A minibinder against an Immunity protein 30 domain

The starting design was a 64-residue minibinder that laid its second and third helices against an Immunity protein 30 domain-containing protein from Bacillaceae.

Target sequence: MKLNAEVYRLGLLIGFFSIQEVIIWADTLIEQLDKPPYEIIMLSLSSKDDICTVERKLSEIKGEYDTELLPKIIMGLMNDYLHDKENTGRVIKSLEQLLKYLPSNDDEIESEIHFLSDGYYLAHQNIYGEEQEVLDNLRVFLQQFRGYTCYKGASIVKD

Starting design: SKEEIEKRAEKLREEIENDEDGDEDTEDSFLRELADLYESFDSDEIRYLLLEAVRKKRERLAAQ

Modelled complex:
């Protein structure tokens, strides 16, 4: 539970997730759990909250998590979102924001993100290249993270 | 008291069953009251009402 809450919290910060997606997750937990925590019910009541309030509610969910996994899980989810090419822009923009939160200083990952971002800008503005080529390159880059969406350590799985 | 909680739960059950408008403010009001009851008295009826409130919200959102 805590790991998933932190994934949603980071996803909100980088613009990858909406408050509505957090509410859907909370409602799903209310349906699945025998005793949903009070904090999850409060997340379900977030439709008129601002991002700061929802972020705080997510941070109040108890548990431990591996902070090094968060960016990798987010990039794995981004990989899944690219099944729909209409998500390309959203993924590129949130990937740019994710740079601020990378726990290691991996120059290759940073360089690839910048390359994809520049390529998308040029193609989207009809300056150079094709949006389909950028999407193909983005999919190749994000494929390395596809295994992180199946991680069993998710907070939905009982400790 | 337990009797007051049961009366509130029964009244709320009727309101949820009779609510055909299905707007977000009404749904949030149900969930807020259910959360308060649930924190005070954990029962199968209150748990069931939480499920019904969430199902109703999900049905409304799916119809949009």
């Amino acid at each position: 539970m805590k790991l998933n809450a932190e994934v949603y919290r980071l996803g909100l910060l980088i613009g990858f997730f909406s408050i509505q997606e957090v509410i859907i997750w909370a409602d799903t937990l209310i349906e699945q759990l025998d005793k949903p925590p009070y904090e999850i019910i409060m997340l379900s009541l977030s439709s008129k909250d601002d991002i700061c309030t929802v972020e705080r509610k997510l941070s109040e969910i108890k548990g431990e998590y591996d902070t090094e996994l968060l960016p990798k899980i987010i990039m794995g989810l981004m990989n899944d979102y690219l099944h729909d090419k209409e998500n390309t822009g959203r993924v590129i923009k949130s990937l740019e924001q994710l740079l601020k939160y990378l726990p290691s200083n991996d120059d290759e990952i940073e360089s690839e993100i910048h390359f994809l971002s520049d390529g998308y800008y040029l193609a989207h503005q009809n300056i150079y290249g094709e949006e389909q080529e950028v999407l193909d390159n983005l999919r190749v880059f994000l494929q390395q993270f596809r295994g992180y969406t199946c991680y069993k350590g998710a907070s939905i799985v009982k400790d | 008291s337990k009797e007051e909680i049961e009366k509130r739960a029964e009244k709320l059950r009727e309101e949820i069953e009779n609510d055909e408008d299905g707007d977000e403010d009404t749904e949030d009001s149900f969930l807020r009251e259910l959360a308060d009851l649930y924190e005070s008295f954990d029962s199968d009826e209150i748990r069931y009402l939480l499920l019904e409130a969430v199902r109703k919200k999900r049905e409304r959102l799916a119809a949009q």

The binder's second helix covered target Y38, I41 and L45, while its third ran past target I30 and the acidic D27 and E31. Every change we will look at was in the binder. The structures, and the verdicts on whether binding rose, fell or held, came from computation rather than measurement.

We begin with L51R and K57R. The leucine had rested against target E31, and the lysine had formed a salt bridge to D27 and hydrogen bonds to S44. Predicted binding became much stronger. R57 kept the lysine's partners, while R51 added hydrogen bonds to the backbone of target L33 and D34. That extra reach probably helped, though the credit could not be divided. This became the parent sequence.

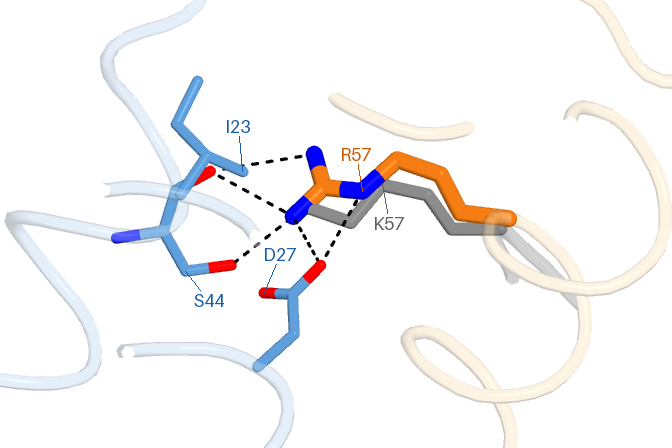
K57R beside target I23, D27 and S44, with the old side chain gray, the new one orange and target residues blue. In every panel, a dashed line is a polar contact in that particular model; the text goes by what most predictions agree on, which may be fewer bonds.

Next came D42E, at a loop residue that grazed target K35, and R58N, at an arginine paired with target E31. Predicted binding stayed about level, so the parent remained. E42 formed a salt bridge with K35, and N58 hydrogen-bonded to target D27. One charge pair may have made up for the other.

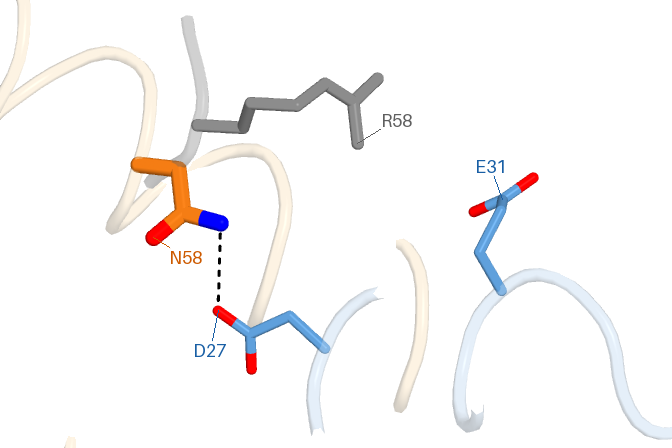
R58N with target D27 and E31.

Another design combined E39I and V54N. The glutamate had lain against target Y38, and the valine against target D27, I30 and E31. Binding was predicted to be much weaker. No reliable pose emerged, so we can only suspect that a polar amide suited the nonpolar I30 poorly.

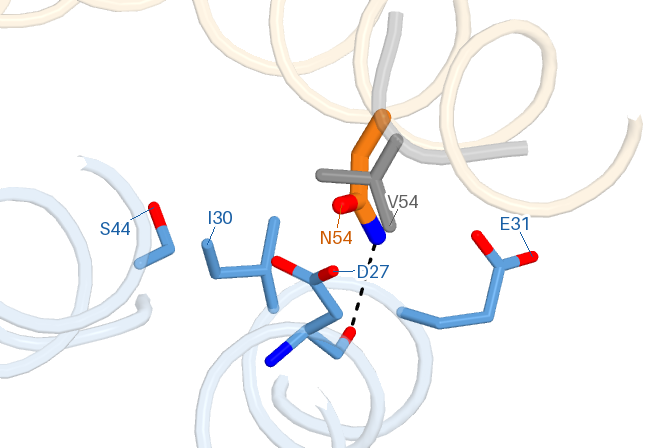
V54N with target D27, I30, E31 and S44.

L50F and R51T altered a leucine touching target I41 and the arginine that reached the L33–D34 backbone. Predicted binding came out much weaker. F50 touched both I30 and I41 of the target, but T51 kept only the contact with E31. Threonine was presumably too short to reach the loop.

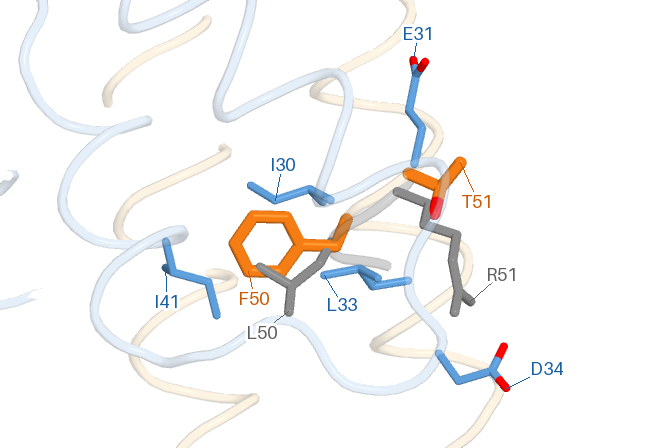
R51T and L50F with target I30, E31, L33, D34 and I41.

Y38V and R51W replaced the binder's tyrosine, which met target P36 and I41 and hydrogen-bonded to the P36 backbone, along with that same arginine. The result was far weaker predicted binding. With no trustworthy pose, contacts could not explain it, although two loop-binding side chains had gone at once.

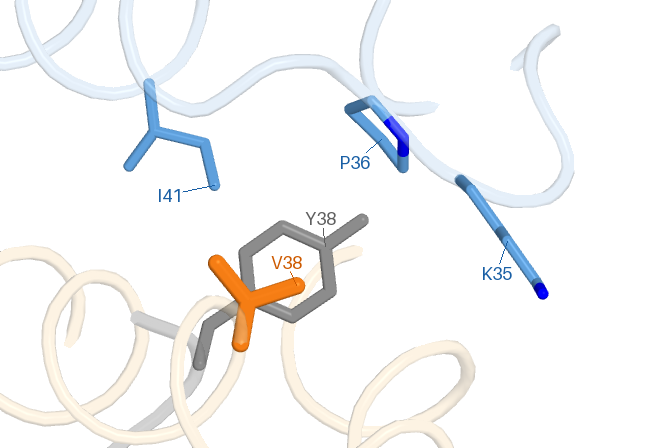
Binder Y38V with target K35, P36 and I41.

Then R32Y, at an arginine resting on target L45, was paired with R51H at the loop contact. Predicted binding weakened. Y32 still covered L45, and H51 hydrogen-bonded to the backbone of target I30 and L33 but left E31. Backbone bonds alone may not replace arginine's length and charge.

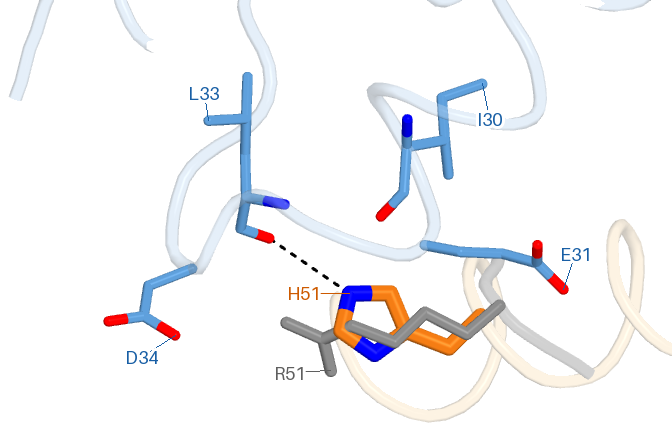
R51H with target I30, E31, L33 and D34.

L50I and R51N revisited the residues facing target I41 and the L33–D34 loop. This design was predicted to bind more weakly than the parent. I50 preserved the I41 contact, whereas N51 only brushed target I30 and E31, making the lost reach the likelier cause.

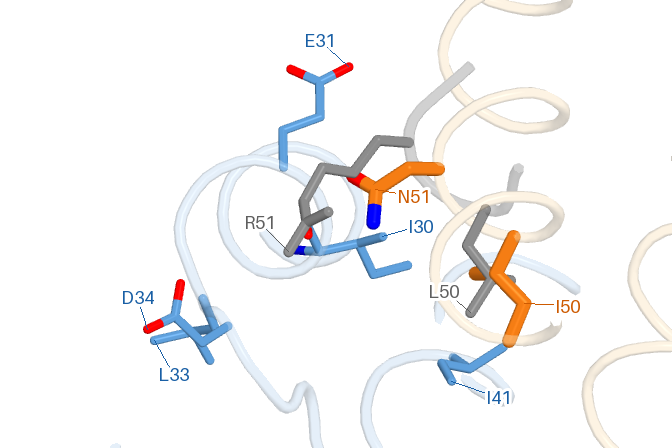
R51N and L50I with target I30, E31, L33, D34 and I41.

On the second helix, E24Y and D28V replaced a glutamate that skimmed target S47 and an aspartate hydrogen-bonded to it. Predicted binding was much weaker. Y24 bonded to S47 and lay against target K48, but V28 hardly met target L45. Perhaps removing two acids near K48 hurt, or the branched valine suited the helix poorly.

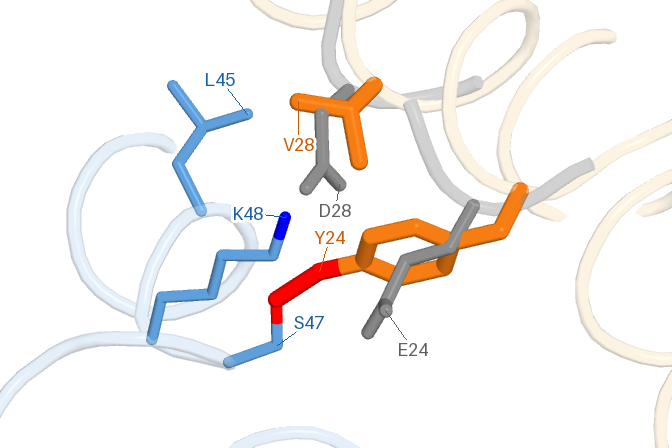
E24Y and D28V with target L45, S47 and K48.

D28N and R47L changed that same aspartate and an arginine that touched target K35 and bonded to the D34 backbone. Predicted binding grew stronger. N28 kept the S47 bond and leaned on target L45, L47 settled against target P36, and binder R51 gained backbone bonds to target I30 and E31. Leucine plausibly suited the proline ring while removing a positive charge near K35. Both changes entered the parent sequence.

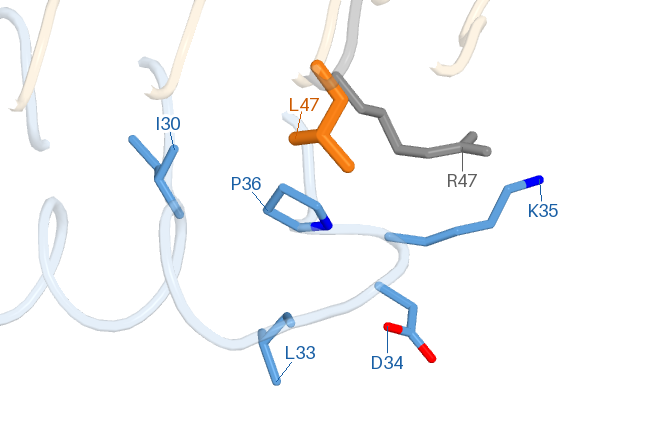
R47L with target I30, L33, D34, K35 and P36.

E27Y and F41H involved two binder residues with no consistent target contact. Here predicted binding was stronger. Neither replacement made a steady contact either, and binder N28 lost its bond to target S47, so the contacts did not account for the gain. This design became the parent sequence.

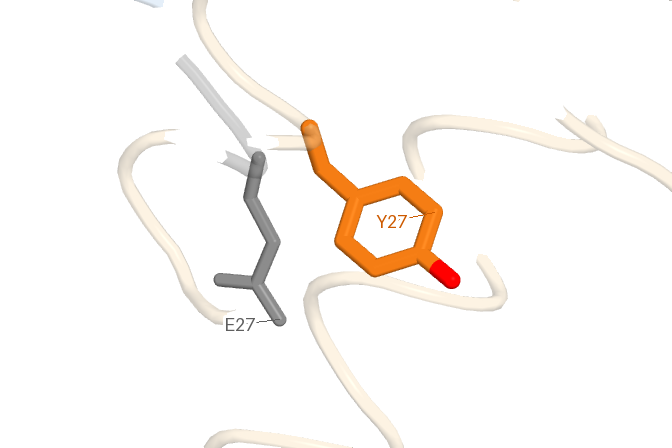
Binder E27Y, with no target residue near enough to draw.

R32M and D36P followed, at residues that covered target L45 and hydrogen-bonded to target Y38, respectively. Predicted binding was essentially unchanged, and neither was kept. M32 still covered L45, while P36 of the binder only grazed the tyrosine, suggesting that the hydrogen bond mattered little.

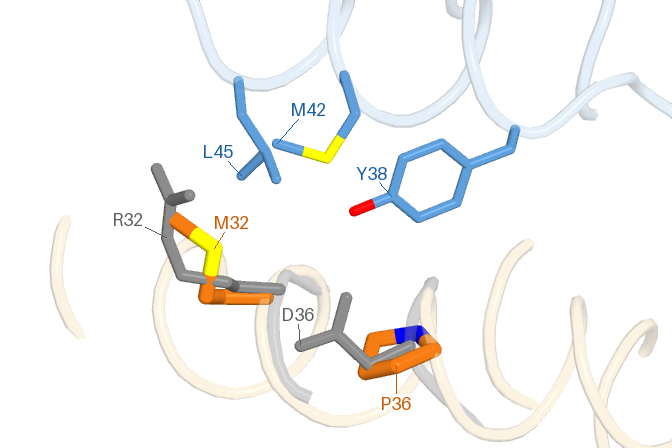
Binder R32M and D36P with target Y38, M42 and L45.

S43T changed a loop serine without steady contacts, and L50M the leucine on target I41. Predicted binding held about even, leaving the parent in place. T43 also made no steady contact, and M50 met I41, apparently serving as a comparable nonpolar partner.

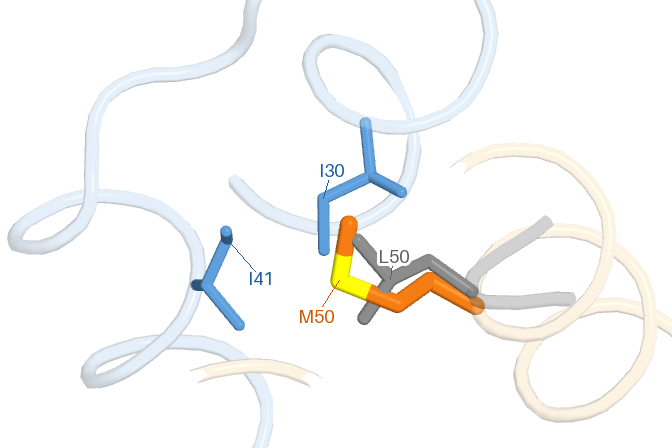
L50M with target I30 and I41.

We then had R51H with V54Y. In this parent, the arginine bonded to the backbone of target I30 and L33 and lay along I30 and E31, while the valine touched target D27 and I30. Weaker binding was predicted. Y54 added a hydrogen bond to target S44, and H51 kept both backbone bonds but again left E31. Binder A35 and L47 also lost their packing, so the larger tyrosine may have disturbed the fit.

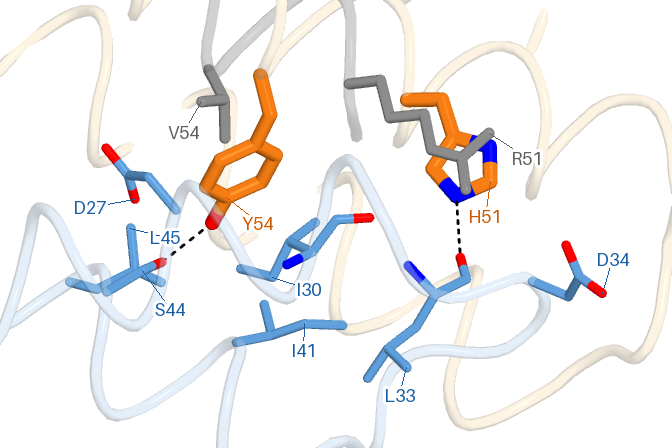
R51H and V54Y with target D27, I30, L33, D34, I41, S44 and L45.

R51H was also combined with R57N, at the arginine linking target D27 and S44. Predicted binding turned out far weaker, and no dependable pose was found. Since the other histidine designs had suffered less, losing the long, charged side chain at 57 probably added to the damage.

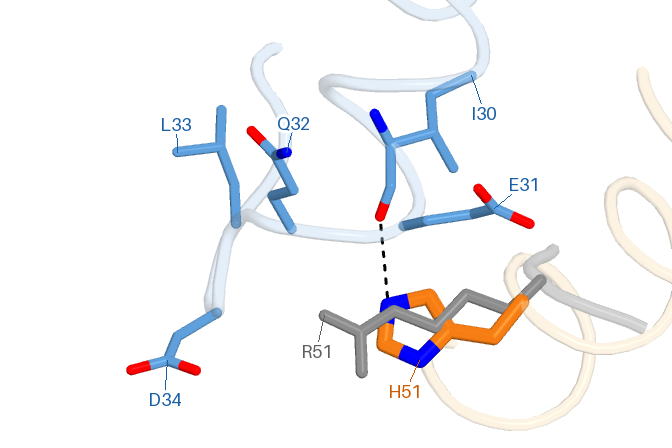
R51H with target I30, E31, Q32, L33 and D34.

R32E and Y38F changed the binder residues lying on target L45 and P36. Predicted binding barely moved, so the parent stood. E32 still touched L45, and F38 met target K35 and P36. Neither the positive charge at 32 nor the hydroxyl at 38 seemed necessary.

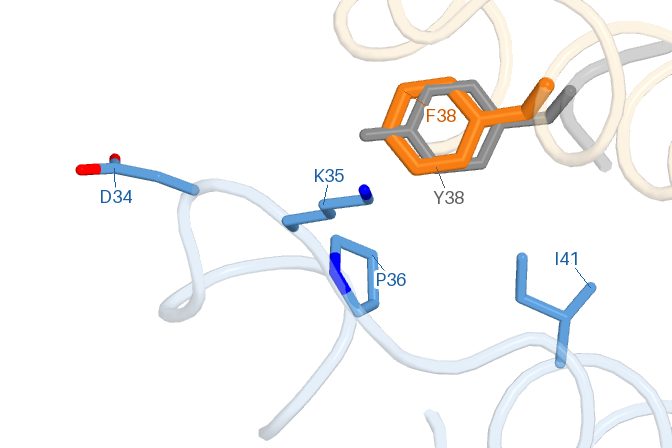
Binder Y38F with target D34, K35, P36 and I41.

R51L and R58I replaced both arginines that contacted target E31, the latter through a salt bridge. This gave much weaker predicted binding. The pose shifted, with L51 moving onto target P36 and I41, and I58 onto D27, I30 and E31. Nonpolar contact apparently could not replace the polar links that had positioned the helix.

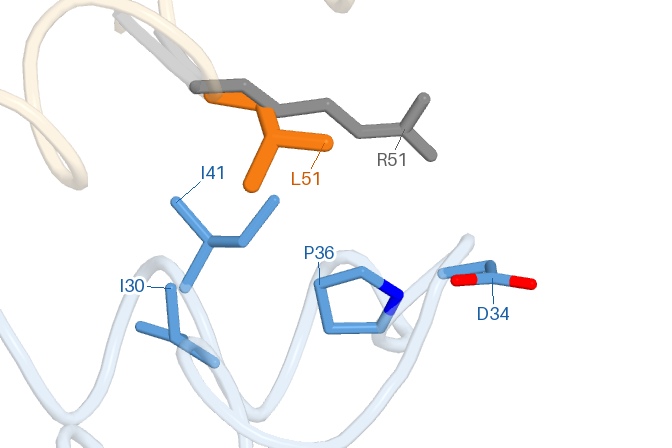
R51L with target I30, D34, P36 and I41, the old binder laid onto the new pose.

The best design overall therefore carried E27Y, D28N, F41H, R47L, L51R and K57R. Its predicted binding was much stronger than the starting design's, and its modelled interface was confident.

Final design: SKEEIEKRAEKLREEIENDEDGDEDTYNSFLRELADLYESHDSDEILYLLREAVRKRRERLAAQ

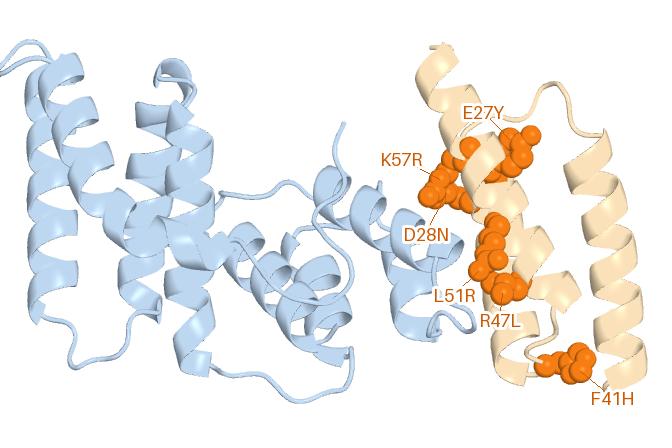
The final complex, with the target pale blue, the binder pale orange and side chains differing from the start as orange spheres.

So what did this target want? The predictions favored long, positive side chains along its acidic face: binder R51 reaching past target E31 to the I30 and L33 backbone, and R57 joining target D27 and S44. Binder R58 paired with E31 but seemed more replaceable. They also favored nonpolar packing, with binder L47 and an aromatic ring at 38 on target P36, leucine or methionine at 50 on I41, V54 on I30, and L31 on L45. Binder positions 24, 25 and 28 offered polar side chains beside target S47 and K48, while position 32 tolerated varied chemistry.

The predictions argued against giving up arginine at 51, since every design that did so fared worse. They also cautioned against asparagine at 54 or 57, tyrosine at 54, and valine at 28 or 38. Changes always came in pairs, however, so each of these preferences remains an inference.